The target is a P-II family nitrogen regulator from Cytophagaceae, possibly one domain of the full protein. The binder is a nanobody, numbered sequentially along its chain rather than by an antibody scheme.

Target sequence: MKRVEAIIRKTKFTEMQAALHEAGIDFMSYWEVRGVGKAVEERSYRGIVYDTSIIERIMVTFYCQDQFLDPAIKAILSSAKTGEIGDGKIFVSDVERAIKIRNGEEGTDALN

Starting nanobody: EVQLVESGGGLVQAGGSLRLSCVASGIDISKSYLAWYRQPPGNERDWVATIGKKRLLYADSVKGRFTVSRDNAKNTLYLQMNSLEPEDTATYYCWDRSSQIWGQGTLVTVSS

The two are predicted to dock like this:
């Protein structure tokens, strides 16, 4: 079982959600985040200097069985990519236990 | 009751082609999200391709060589496999997103 985190552009959320549903992902949690990154200061326009180190994005998290990981990653990449700096990142981690609060079901049954 | 029945597997030489079929019953494939997976001998099941209403997604290892399609009149999903390589040897399964049902699989063996 894997946990997937994706930091994406807000404008891509609806398309990515649809692509993830097609890939077998029914449930996800999301929230708005502000990130601190390397500022890319190419030049000052009209004498104004911007602080470009703070960016607004959406964090999306979900859990899946191992066999659905690759189609989920491809769904994210195909729907959330623009090709520009700041498209975000995908992080994948192992999940040792998943437990449904309602009835104590464990493992893959807890994902439903 | 949902059933998926794969066919079209067999022995083929490297560079050859095969078309796999997955005949569905109990669902309408024109309204379904479907996928092909494969399990190489002694290995885990790997994702191959997904066909949804708006998206076709392929694993990088098969992109440009494999094509997924469906025939709604026959309620059948197809996988056209071209330029086959020995590493494509596996049991191929179709999968329905909504029912989460797997077919029985069809064996493809690619000899060098």

The site is largely helical. One stretch of the target runs from Glu15 through Ala19, His21, Glu22 and Ala23 into a loop bearing Gly24 and Asp26. Another runs from Gln65 through Gln67, Phe68, Asp70 and Pro71 to Lys74, Ala75 and Ser78. All structures and binding effects described here are computed, not measured.

## Mutant 1: L57F

Leu57, in the binder's CDR2, rests against target Ala75. With phenylalanine there, the design ranks better, and L57F is carried forward.

The ring reaches target Ala19, Glu22, Ala23 and Lys74 as well as Ala75, probably filling room left by the small alanines. Binder Tyr33 gains a hydrogen bond to His21, and the backbones of Lys53 and Lys54 bond to Glu22. Some contacts are lost, including binder Arg55's salt bridge with Glu22.

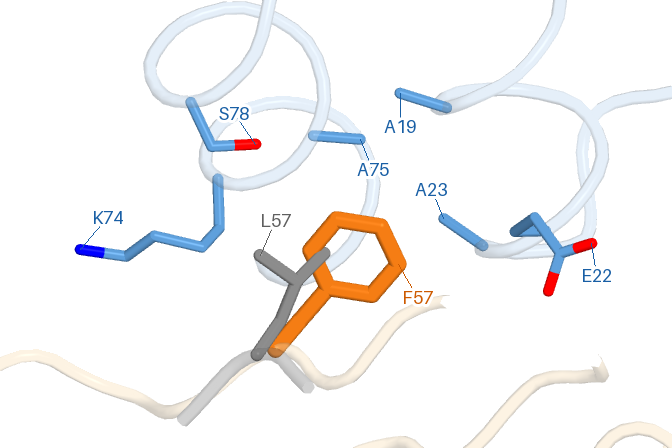
L57F beside target Ala19, Glu22, Ala23, Lys74, Ala75 and Ser78, with the old side chain gray, the new one orange and target residues blue. The close-ups each come from a single predicted structure, whose polar contacts are dashed; only those that persist from model to model count as bonds in the text.

## Mutant 2: R55S

Arg55, also in CDR2, lies against target Ala19 and Glu22. Serine ranks far worse, with no reliable binding pose. It probably lacks both the reach and the positive charge that suit this acidic helix.

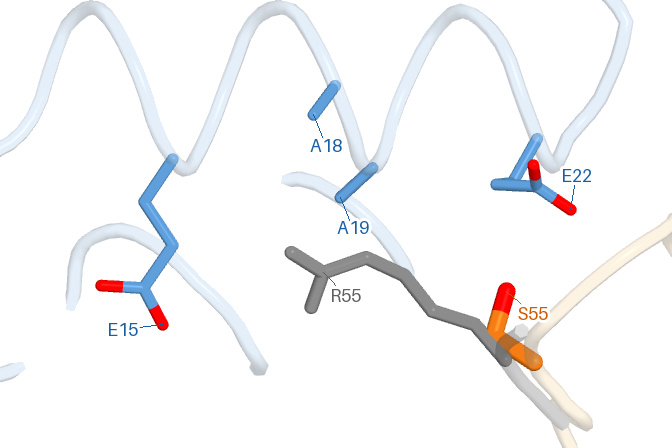
R55S with target Glu15, Ala18, Ala19 and Glu22.

## Mutant 3: Y58R and Q100G

Tyr58 in CDR2 only grazes target Lys74, as Gln100 in CDR3 grazes Gln65. The double mutant is predicted to bind more weakly.

Arg58 remains marginal, and Gly100 makes no lasting contact. Binder Arg55 regains its Glu22 salt bridge, while binder Lys63 approaches the like-charged Lys74. The loss cannot be assigned to either replacement alone.

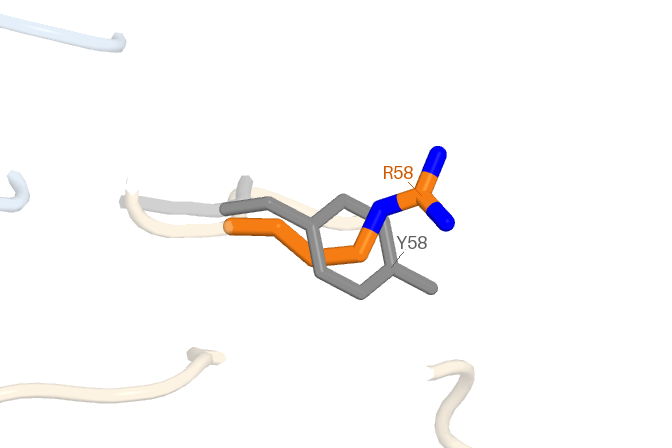
Y58R, with no target residue near enough to draw.

## Mutant 4: R97I

Arg97 in CDR3 forms a salt bridge with target Asp26, hydrogen-bonds to the Gly24 backbone and lies against Gly24 and Phe68. With isoleucine, predicted binding is greatly reduced, and the pose becomes uncertain. A hydrocarbon side chain cannot make those polar bonds, on which this design seems to depend.

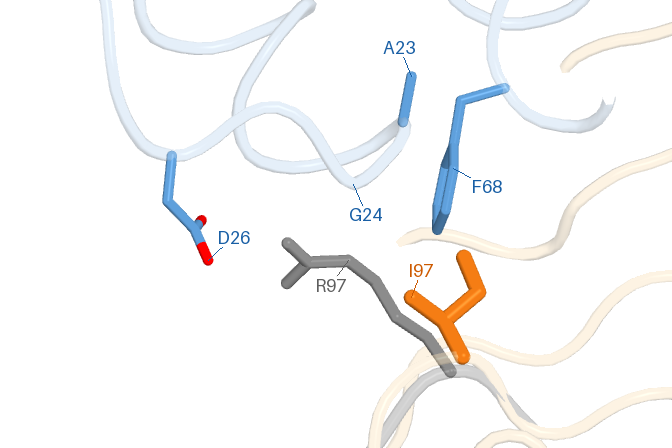
R97I on the earlier design's pose, with target Ala23, Gly24, Asp26 and Phe68.

## Mutant 5: Y58H

This replacement alters only Tyr58, which brushes target Lys74. Predicted binding is essentially unchanged, and the tyrosine stays.

Histidine is just as peripheral. Binder Lys63 again approaches Lys74, so that pairing alone is unlikely to explain mutant 3.

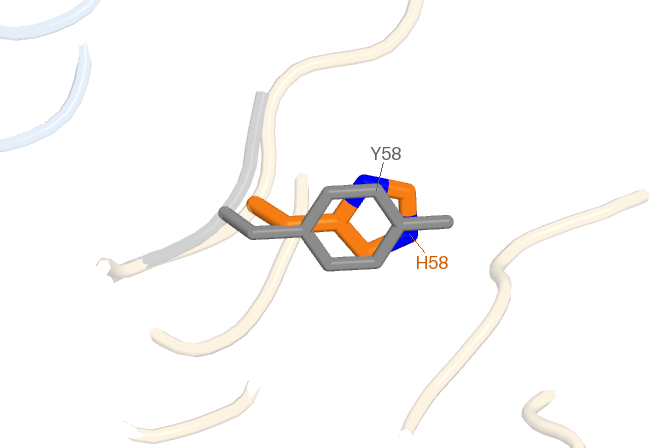
Y58H, with no target residue close enough to show.

## Mutant 6: T50K and R55K

Thr50 in CDR2 makes glancing contact with target Glu22 and Pro71, while Arg55 leans on Ala19 and Glu22. The pair of lysines is far inferior by the score and yields no dependable pose. Lys50 may crowd the interface, or Lys55 may be a poor substitute for arginine's broad, flat tip; this mutant cannot tell us which.

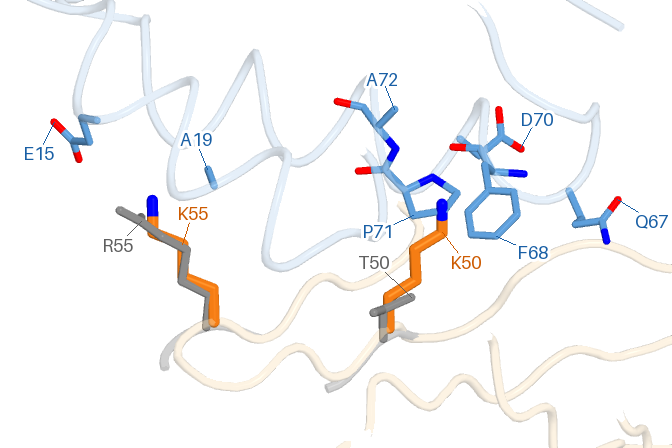
T50K and R55K on the earlier design's pose, with target Glu15, Ala19, Gln67, Phe68, Asp70, Pro71 and Ala72.

## Mutant 7: G52H

Gly52 in CDR2 is only just in contact with target Glu22. Histidine ranks far worse, and the complex cannot be placed with confidence. A ring here may obstruct the neighboring backbone's approach to Glu22.

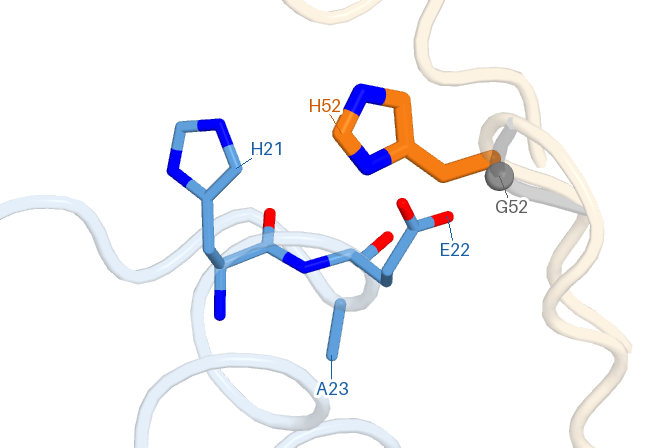
G52H on the earlier design's pose, with target His21, Glu22 and Ala23.

## Mutant 8: R97Y

Tyrosine replaces the Arg97 that engages target Gly24, Asp26 and Phe68. The mutant is predicted to bind much more weakly, with no settled pose. An aromatic ring could suit Phe68, but apparently cannot make up for the lost salt bridge.

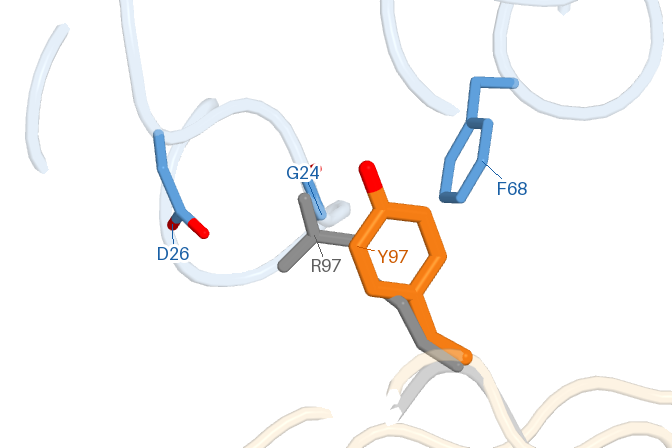
R97Y on the earlier design's pose, with target Gly24, Asp26 and Phe68.

## Mutant 9: G52Y

Gly52, at the edge of target Glu22, becomes tyrosine. Predicted binding falls sharply, and no trustworthy pose emerges. As with histidine, there is probably too little room.

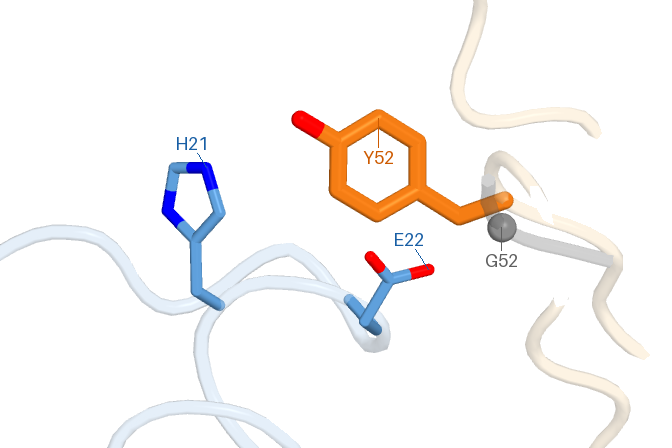
G52Y on the earlier design's pose, with target His21 and Glu22.

## Mutant 10: R97N

Arg97, the partner of target Asp26 and the Gly24 backbone, becomes asparagine. This ranks far worse and leaves the pose unresolved. Asparagine can donate hydrogen bonds but is short and neutral, suggesting that polarity alone is not enough.

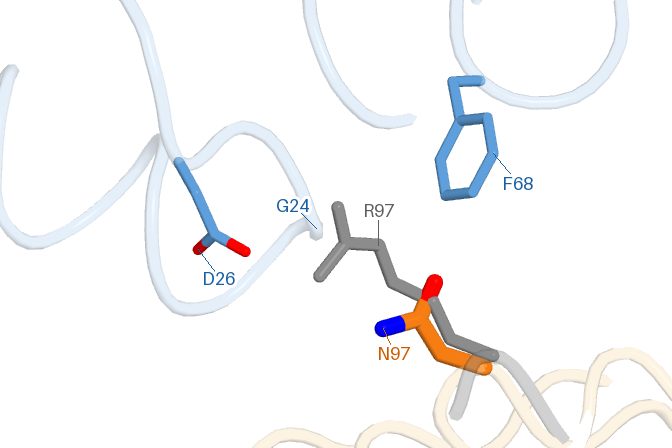
R97N on the earlier design's pose, with target Gly24, Asp26 and Phe68.

## Mutant 11: G52D

Aspartate takes the place of Gly52, which skims target Glu22. The result is far inferior by the score, without a credible pose. Repulsion from Glu22 may contribute, but the uncharged replacements fared badly too, pointing to limited space or a backbone shape that needs glycine.

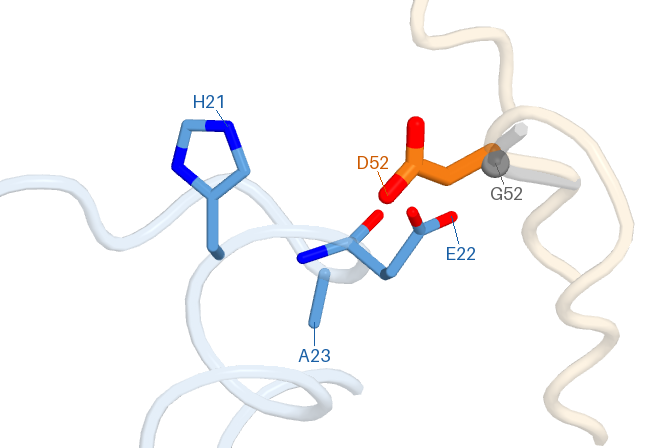
G52D on the earlier design's pose, with target His21, Glu22 and Ala23.

## Mutant 12: F57D

Phe57 covers target Ala19, Glu22, Ala23, Lys74 and Ala75. With aspartate, predicted binding is reduced.

Asp57 touches only Lys74, and the pose shifts. Binder Arg55 gains a hydrogen bond to Ser78, but Tyr33 loses His21 and the Lys53 backbone loses Glu22. A short, charged side chain seems ill suited to this mostly nonpolar patch.

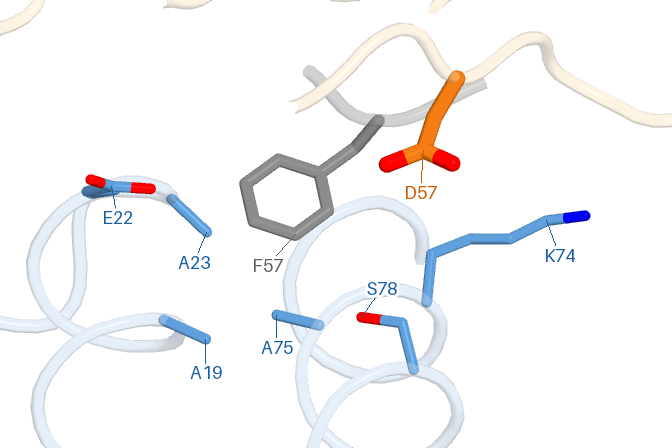
F57D with target Ala19, Glu22, Ala23, Lys74, Ala75 and Ser78.

## Mutant 13: T50R

Thr50, lightly touching target Glu22 and Pro71, becomes arginine. The design ranks far worse, with no convincing pose. Together with mutant 6, this suggests that a long, charged side chain does not fit here. A residue with little contact may still have little room.

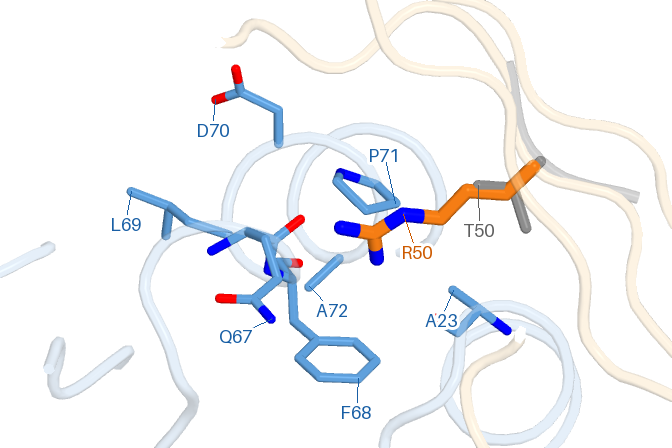
T50R on the earlier design's pose, with target Ala23, Gln67, Phe68, Leu69, Asp70, Pro71 and Ala72.

## Mutant 14: Y33R

Tyr33 in CDR1 hydrogen-bonds to target His21 and rests on His21 and Glu22. The arginine mutant is predicted to bind much more tightly and becomes the best design so far.

Arg33 keeps that packing, bonds to the His21 backbone and adds a salt bridge with Asp26. Binder Arg55 also touches Ala18 and recovers its Glu22 salt bridge. The likely advantage is that arginine does tyrosine's work while supplying a positive charge to an acidic patch.

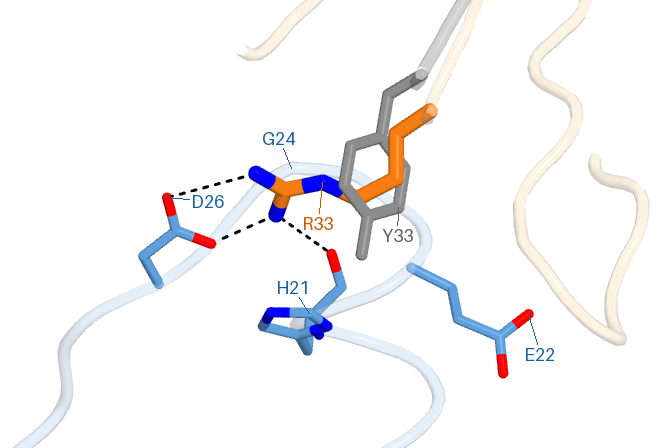
Y33R with target His21, Glu22, Gly24 and Asp26.

## Mutant 15: G52R and K54R

Gly52 sits just beside target Glu22, and Lys54, also in CDR2, bonds to Glu22 through its backbone. With both changed to arginine, predicted binding is greatly reduced and the pose is unreliable. The earlier Gly52 mutants make G52R the likelier cause, although K54R is never tested alone.

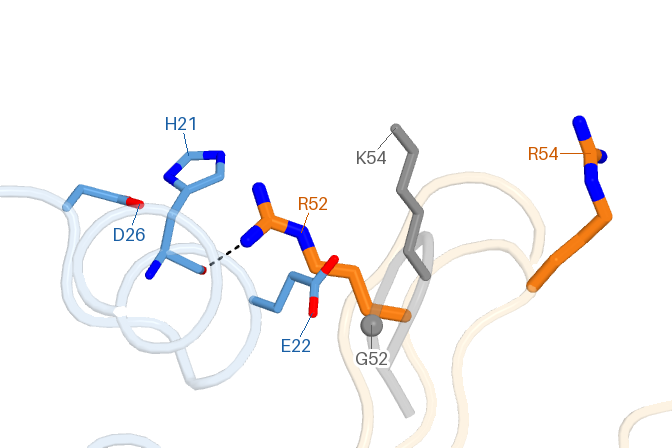
G52R and K54R with target His21, Glu22 and Asp26.

## Mutant 16: K53L and R97I

Lys53 in CDR2 bonds to target Glu22 through its backbone. Arg97 still bridges to Asp26, and both touches and hydrogen-bonds to Gly24. The double mutant is superior by the score, and both replacements are kept.

Leu53 preserves the backbone bond, and Ile97 nestles against Gly24 and Phe68. Binder Trp95 adds contact with Gln67, while Gln100 bonds to Gln65 and meets Phe68. Arg55 loses its Glu22 salt bridge.

Why does R97I fare so differently than in mutant 4? Arg33 now pairs with Asp26, plausibly freeing position 97 for nonpolar packing. K53L is also new, however, so neither replacement can take sole credit.

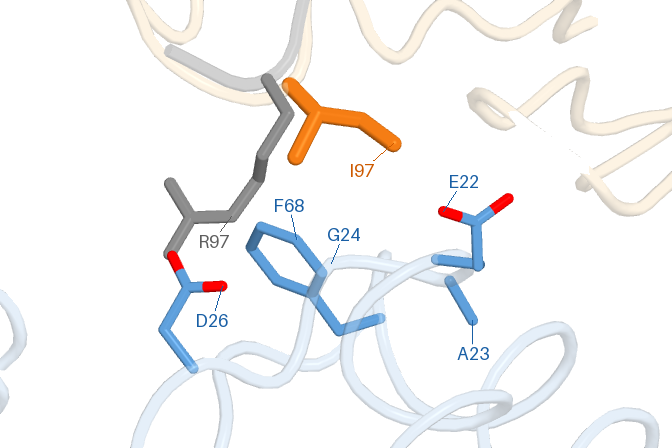
R97I with target Glu22, Ala23, Gly24, Asp26 and Phe68.

## Mutant 17: R33L

Arg33 bonds to the target's His21 backbone, rests on Glu22 and pairs with Asp26. Leucine ranks far worse, with no well-defined pose. It can make neither polar bond, and with Ile97 in place Asp26 is left without a charged partner, which probably explains the drop.

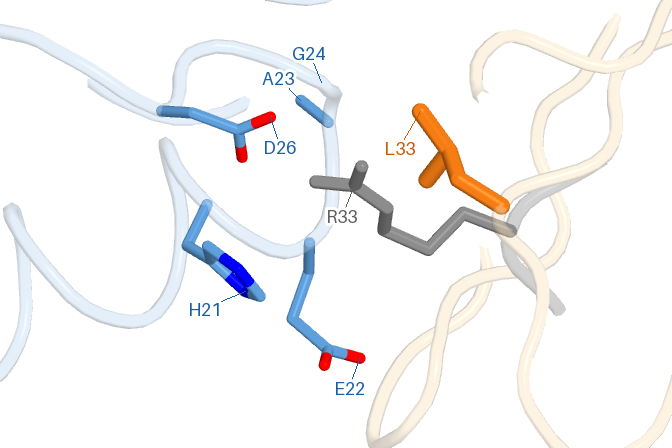
R33L on the earlier design's pose, with target His21, Glu22, Ala23, Gly24 and Asp26.

## Mutant 18: F57V

Valine replaces the Phe57 that spans target Ala19, Glu22, Ala23, Lys74 and Ala75. The mutant is predicted to bind more weakly. Val57 reaches only Lys74, suggesting that this patch calls for size as well as nonpolar character.

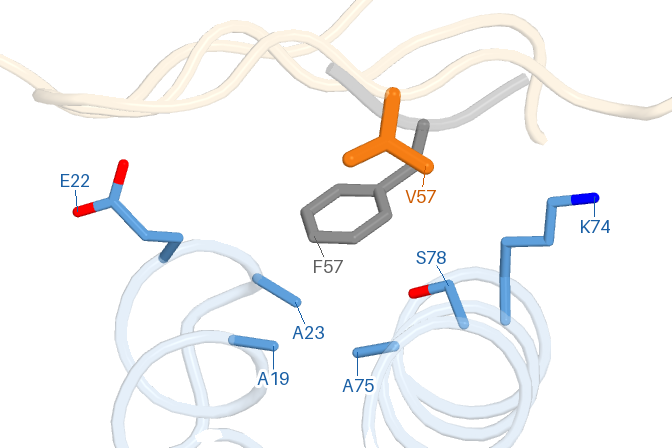
F57V with target Ala19, Glu22, Ala23, Lys74, Ala75 and Ser78.

## What this target wants

The best design overall is mutant 16, carrying Y33R, K53L, L57F and R97I. It ranks far better than the start, and its interface is predicted with confidence.

Final nanobody: EVQLVESGGGLVQAGGSLRLSCVASGIDISKSRLAWYRQPPGNERDWVATIGLKRLFYADSVKGRFTVSRDNAKNTLYLQMNSLEPEDTATYYCWDISSQIWGQGTLVTVSS

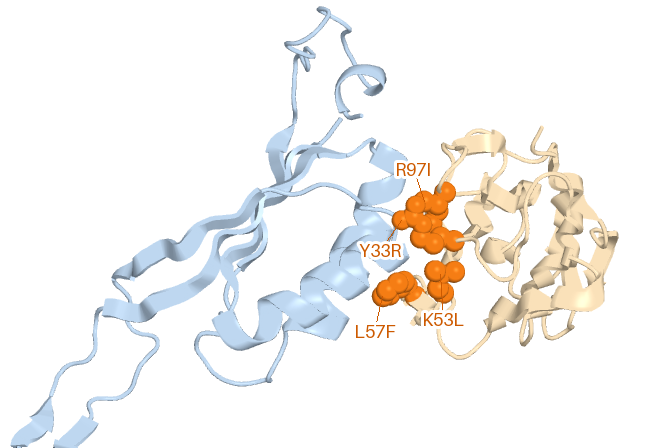
The final complex, with the target pale blue, the binder pale orange and side chains that differ from the start as orange spheres.

The predictions favor a positive partner for target Asp26, best supplied by binder Arg33, which also bonds to the His21 backbone. They favor a large aromatic residue at binder position 57, over Ala19, Ala23 and Ala75, and arginine at 55, against Ala19 and Glu22. The backbone of binder residues 53 to 55 bonds to Glu22, and glycine at 52 and threonine at 50 appear to leave it the room it needs.

Around target Phe68, the predictions favor packing by binder Trp95, Gln100 and Ile97, though isoleucine succeeds only alongside Arg33 and Leu53. The framework contributes contacts that no mutant tests directly: Tyr37 with target Gln67, Trp47 with Asp70, Pro71 and Lys74, and Asp60 in a salt bridge with Lys74.

The changes to avoid, by these predictions, are adding a side chain at binder position 52, placing a long basic residue at 50, shrinking 55 or 57, and leaving target Asp26 without an arginine.